# Mutating a minibinder against an SseB domain protein

The target is an SseB protein N-terminal domain-containing protein from Micromonosporaceae.

Target sequence: MLLIDPEWSDATDDDDTPPAEAVLGEWAEGPDGALGPFRPNPDYRPRFENSPVDPLDAVIRLAMHGDAELDQVLTMLAGSLVEMAFNGDGRPLLALSPDDRLCVLIASSPAHRRQLFAPQWREVTLADLLAALPDDADVLVNPGGPAWVRLAGDFLRTVS

Starting binder sequence: SLPIEVEDDDTEEDVKRKVLKALRENGIDVEEDDIEVRKGSQRGKFVVGVLYEGIYYAFFIDDNELSYLYRVVE

Folding the sequences together gives this model.
Amino acid sequence: MLLIDPEWSDATDDDDTPPAEAVLGEWAEGPDGALGPFRPNPDYRPRFENSPVDPLDAVIRLAMHGDAELDQVLTMLAGSLVEMAFNGDGRPLLALSPDDRLCVLIASSPAHRRQLFAPQWREVTLADLLAALPDDADVLVNPGGPAWVRLAGDFLRTVS
Amino acid sequence: SLPIEVEDDDTEEDVKRKVLKALRENGIDVEEDDIEVRKGSQRGKFVVGVLYEGIYYAFFIDDNELSYLYRVVE
Repeated sequence: MLLIDPEWSDATDDDDTPPAEAVLGEWAEGPDGALGPFRPNPDYRPRFENSPVDPLDAVIRLAMHGDAELDQVLTMLAGSLVEMAFNGDGRPLLALSPDDRLCVLIASSPAHRRQLFAPQWREVTLADLLAALPDDADVLVNPGGPAWVRLAGDFLRTVS
Repeated sequence: SLPIEVEDDDTEEDVKRKVLKALRENGIDVEEDDIEVRKGSQRGKFVVGVLYEGIYYAFFIDDNELSYLYRVVE
């Protein structure tokens, strides 16, 4: 299954085959239909001003538009190094959403990190993230970006 | 959300001054040094941090509106 730049897809007719530069990568598919590891395409180039610069951002955008499933987002997150916000005292930075959900902040790339305000950032795997995540907290990915998501902490622990 | 007129060529400092004005007009008493602005990933979009009464708030500017994103608690 291919991950294609959504900006390329919006700009073209359905008869057009995507050029290699528009493909962020692909997932292997298992015999039971489960998604396997994501393999980035080193030939990917963002061709449009709003083209995603990282695969996690791209797959979140697709999911927001109903063009990707939640399991594709989770598979991408599980295979990624992301940055997590920390306070100057070394504890995770905790925030409240407008609907009063306690969250940690995650950036998928330096471009998204630069839009967030935190004293420290650490590169984390999903396992590192879950080990640091308070029991009642959710995960807020790329807030203020064009494609953001809030993932329930309990859900992430269940599927990991 | 609050209306705020931003231009594509506004600097972060230009937007900070516009945010300060908008907040003060709505009864939120802050100083310029309490406000941080960063350009967003897309033209005309900005992310704003505001320290107000000891709490750090984050906002987003899109489509000439200043919208609340979250507040820091720990």

All structures and binding changes here are computed predictions, not measurements.

True or false: F60Y would boost the binder's affinity for the target.

Result: False; predicted affinity stays about level. F60, on the binder's third strand, rests against the target's G144, whereas the more polar tyrosine finds no lasting contact. The starting design remains the running best.

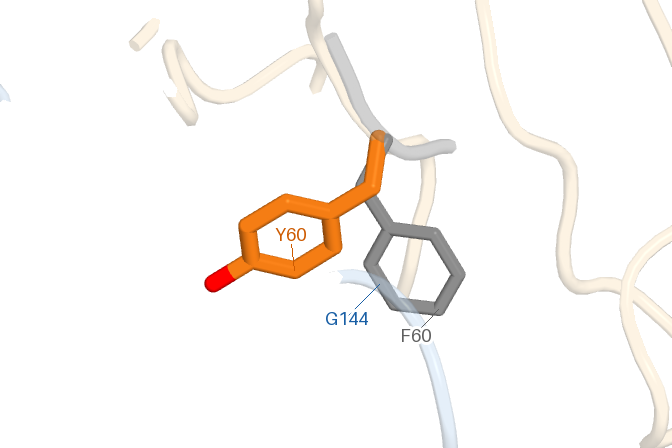
F60Y beside target G144, with the old side chain gray, the new one orange and target residues blue. Throughout, dashed lines are the polar contacts of just the one model drawn; the description keeps to bonds found in a majority of the models.

Would E74D be a step backward for this binder?

Result: No, the prediction is more like standing still. At the binder's C-terminus, the shorter acid forms a salt bridge with the target's R91 but gives up a backbone hydrogen bond to its L94. The two may cancel, and the mutation is dropped.

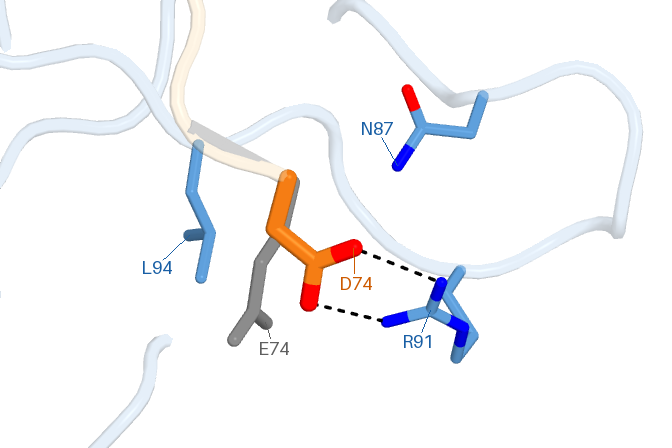
E74D with target N87, R91 and L94.

Does E74N give this binder better affinity than the running best has?

Result: Yes, better predicted affinity. Asparagine hydrogen-bonds to the target backbone at P92 and L94 and lies against L93 as well as L94. Unlike a carboxylate, its amide can donate hydrogen bonds, which probably suits this exposed backbone. This mutant becomes the running best.

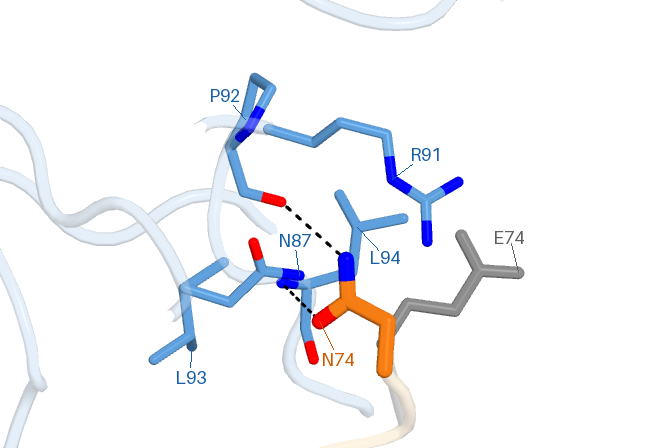
E74N with target N87 and R91 to L94.

How would you characterise the impact of E36Y on the bound state?

Result: The modelled bound state is essentially unaltered. Both residues reach the target's F117 from the binder's first strand, and an aromatic ring brings no evident advantage. E36 stays.

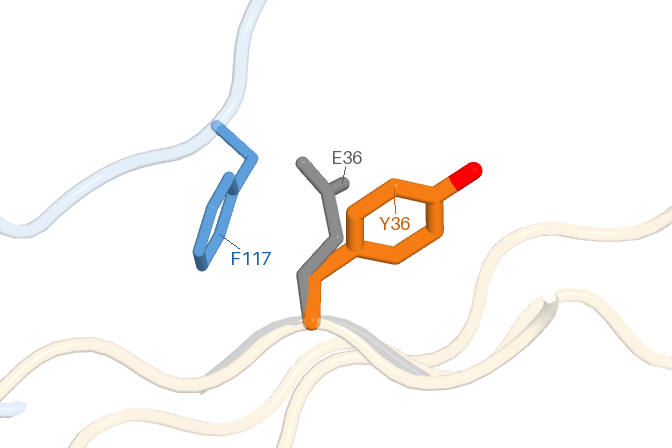
E36Y beside target F117.

Does V73M reduce binding to the target?

Result: No, predicted binding holds. In the binder's tail, methionine keeps the backbone bond to the target's L94 and extends to L96. Binder Y70 and N74 lose touch with target P143 and L93 respectively, perhaps offsetting that gain. V73 stays.

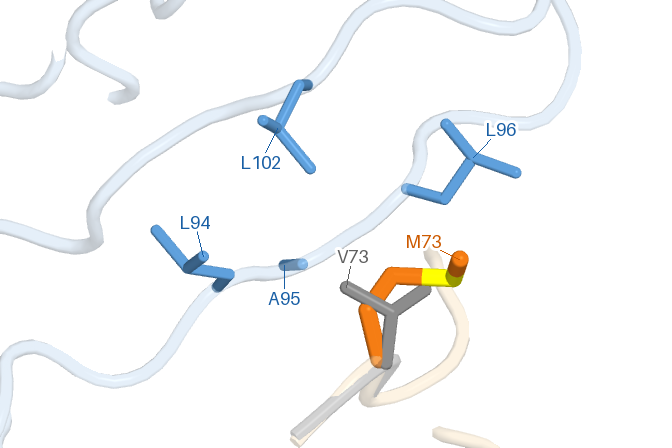
V73M with target L94, A95, L96 and L102.

In which direction does R71I shift affinity?

Result: Downward; predicted affinity drops sharply. R71, on the binder's fourth strand, pairs backbone to backbone with the target's L96 and also lies against it. Isoleucine keeps only the hydrogen bond. Arginine's long, flexible, charged side chain may fit better here, though the contacts hardly explain so large a loss. R71 stays.

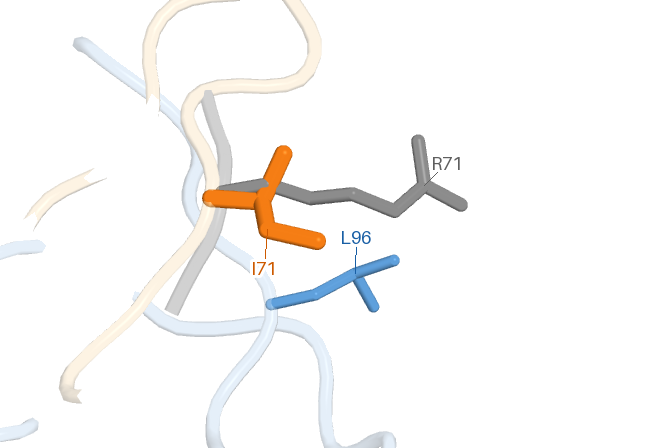
R71I beside target L96.

True or false: Y68L would boost the binder's affinity.

Result: False; computed affinity stays about level. Leucine meets the target's P98 from the fourth strand as tyrosine does, suggesting that a smaller hydrophobic surface is enough. The running best keeps Y68.

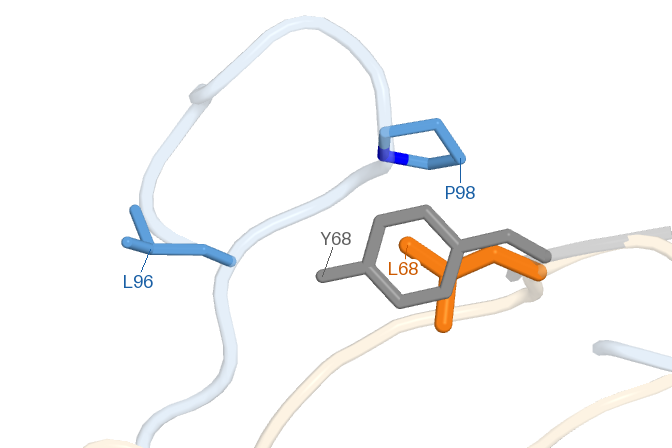
Y68L with target L96 and P98.

Would L69P+R71L be a step backward?

Result: Yes, predicted binding worsens greatly. Binder L69 and R71 normally touch target G144 and L96, but this mutant cannot be placed reliably on the target. Proline may disrupt the fourth strand, and losing arginine may add to the damage. Neither mutation is kept.

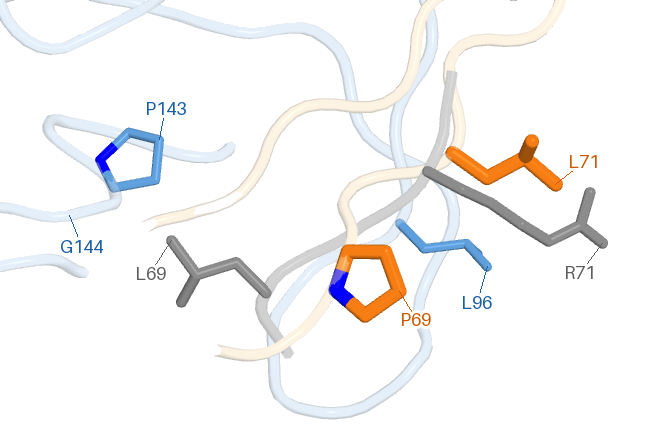
L69P+R71L with target L96, P143 and G144.

Does N74T give better affinity than the running best has?

Result: No, poorer predicted affinity. Threonine hydrogen-bonds to the target's N87 and L94 but lacks asparagine's bond to P92 and contact with L93. Both acids lack these too, suggesting that they set asparagine apart. N74 stays.

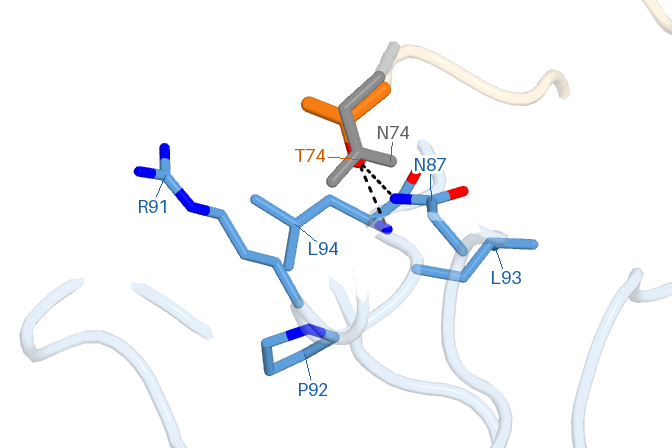
N74T with target N87 and R91 to L94.

What does V47T+Y56L do to the bound state?

Result: The modelled bound state is stabilised. On the second strand, threonine is about valine's size but adds a hydrogen bond to the backbone of the target's Q115. Both it and the new leucine on the third strand preserve contact with target F117. Binder Y68 and Y70 also gain bonds to the target backbone at L96 and F117. Credit cannot be divided between the mutations, and both join the running best.

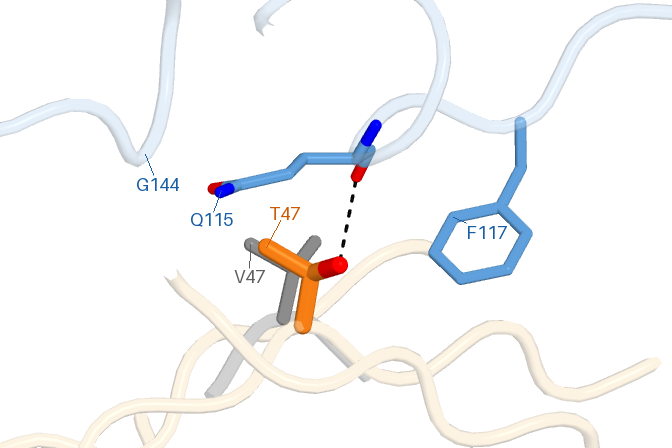
V47T with target Q115, F117 and G144.

Does V72I+V73F reduce binding?

Result: Yes, it reduces predicted binding. At the end of the fourth strand, I72 still touches the target's L93. F73 leans on target L96 but loses valine's backbone bond to L94, while binder N74 loses its bonds to target N87 and P92. The added bulk may pry the tail loose, and both valines stay.

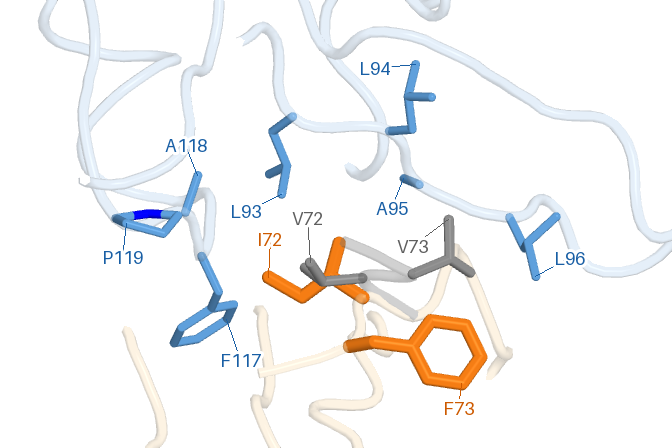
V72I+V73F with target L93 to L96 and F117 to P119.

Which way does V48L+Y70W shift affinity?

Result: Downward; affinity is expected to drop. Position 48, on the second strand, only grazes the target's F117 with either residue. On the fourth strand, tryptophan still covers target A95 and L105 but loses tyrosine's hydrogen bond to the F117 backbone. That is a plausible cause, although V48L may contribute. Neither is kept.

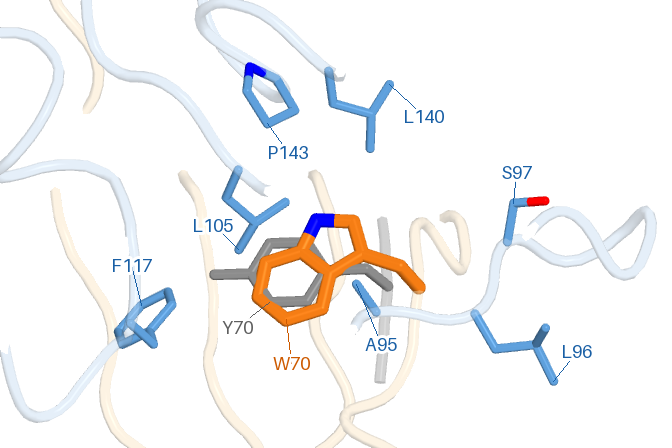
Y70W among target residues including A95, L105, F117 and P143.

True or false: F60L would boost the binder's affinity.

Result: True, predicted affinity goes up. In the running best, F60 no longer has a steady partner. Leucine restores contact with the target's G144, and binder Y70 regains target P143. Glycine has no side chain, so a compact hydrophobic residue may settle against this loop more easily than a ring. F60L joins the running best.

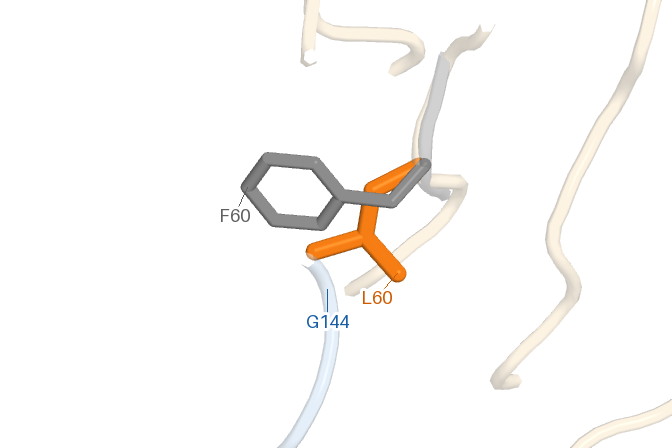
F60L beside target G144.

Would L56K+L60F be a step backward?

Result: Yes, modelled binding worsens. Charged lysine gives up leucine's contact with the target's F117, and binder Y68 and Y70 lose their bonds to the target backbone. F60 does touch target G144 here, but it reverses a favorable mutation, so lysine cannot take all the blame. Both leucines stay.

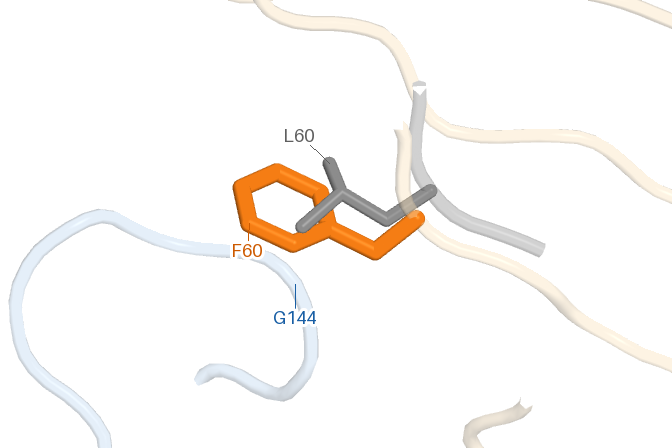
L60F beside target G144.

Does R43K+Y68L give better affinity than the running best has?

Result: No, about equal predicted affinity. In a binder loop, K43 touches the target's E49 without the backbone hydrogen bond that R43 makes. L68 keeps contact with target P98 but loses tyrosine's bond to L96. Those bonds seem dispensable here, and the running best is unchanged.

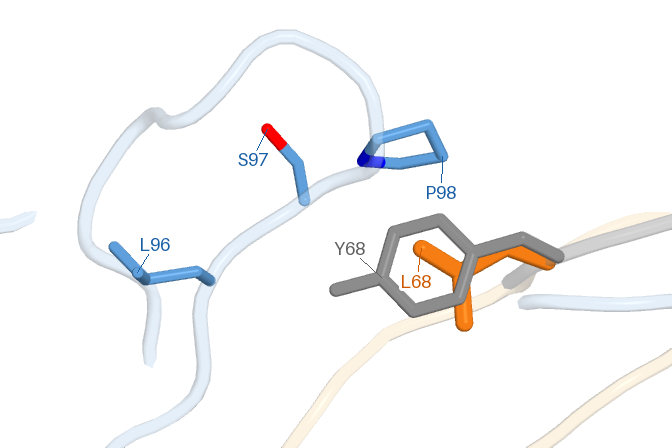
Y68L with target L96, S97 and P98.

How would you characterise the impact of E36T+L60N on the bound state?

Result: The computed bound state is destabilised. Threonine meets the target's F117 as glutamate does, but polar asparagine only brushes G144, where leucine sits closely. This points toward position 60, though the pair does not isolate it. Both mutations are dropped.

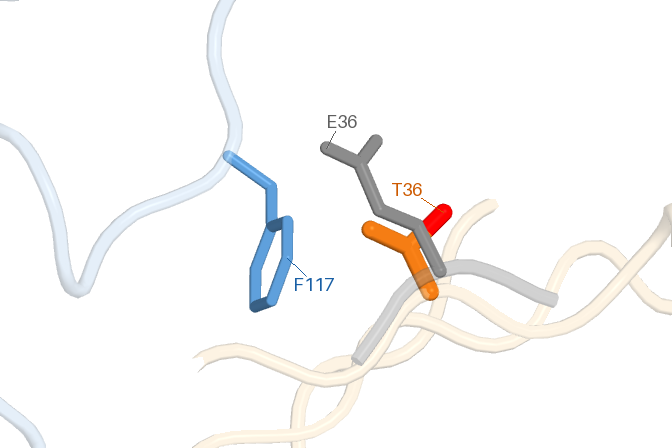
E36T beside target F117.

Does L56R+R71P reduce binding?

Result: Yes, it greatly reduces predicted binding. R56 still touches the target's F117, and P71 keeps its contact and a backbone bond with target L96. However, the binder shifts, and its R38 and K39 lose their hydrogen bonds to target R114, Q115 and L116. Proline in a strand and a charge at a hydrophobic contact could each contribute. Neither is kept.

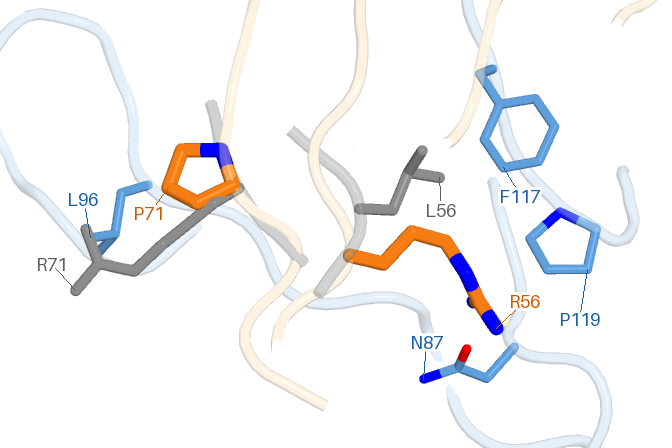
L56R+R71P with target N87, L96, F117 and P119.

The best design overall carries V47T+Y56L+F60L+E74N. It has a confidently modelled interface and is predicted to bind far better than the start.

Its sequence: SLPIEVEDDDTEEDVKRKVLKALRENGIDVEEDDIEVRKGSQRGKFTVGVLYEGILYAFLIDDNELSYLYRVVN

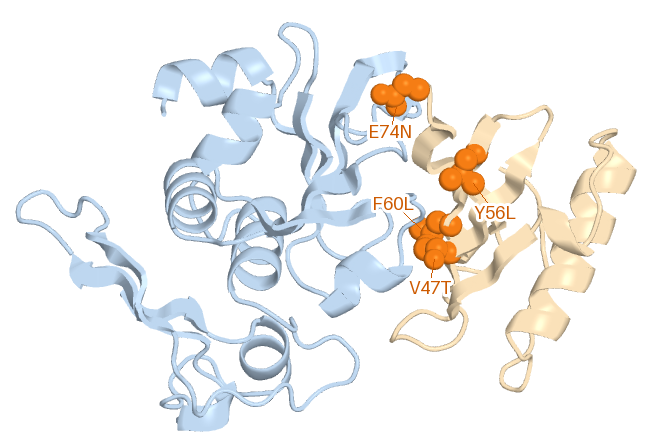
The whole final complex, with the target pale blue, the binder pale orange and side chains that differ from the start as orange spheres.

The predictions favor a binder whose fourth strand and tail run along the target's P92 to L96, held by backbone hydrogen bonds from binder positions 71 and 73. Arginine is preferred at 71, valine or methionine serves at 73, and asparagine at 74 supplies an amide for the target backbone. Tyrosine at 70 combines hydrophobic contact with a hydrogen bond.

Around the target's F117, they favor small, polar T47 together with hydrophobic L56, while binder R38 bonds to the nearby target backbone. Leucine at 60 suits the target's G144 loop, and binder positions 36 and 68 look more forgiving. The predictions argue against replacing R71 and, less certainly because these mutations come in pairs, against proline in the fourth strand, tryptophan at 70, positive charge at 56, a small polar residue at 60, and added bulk at both 72 and 73.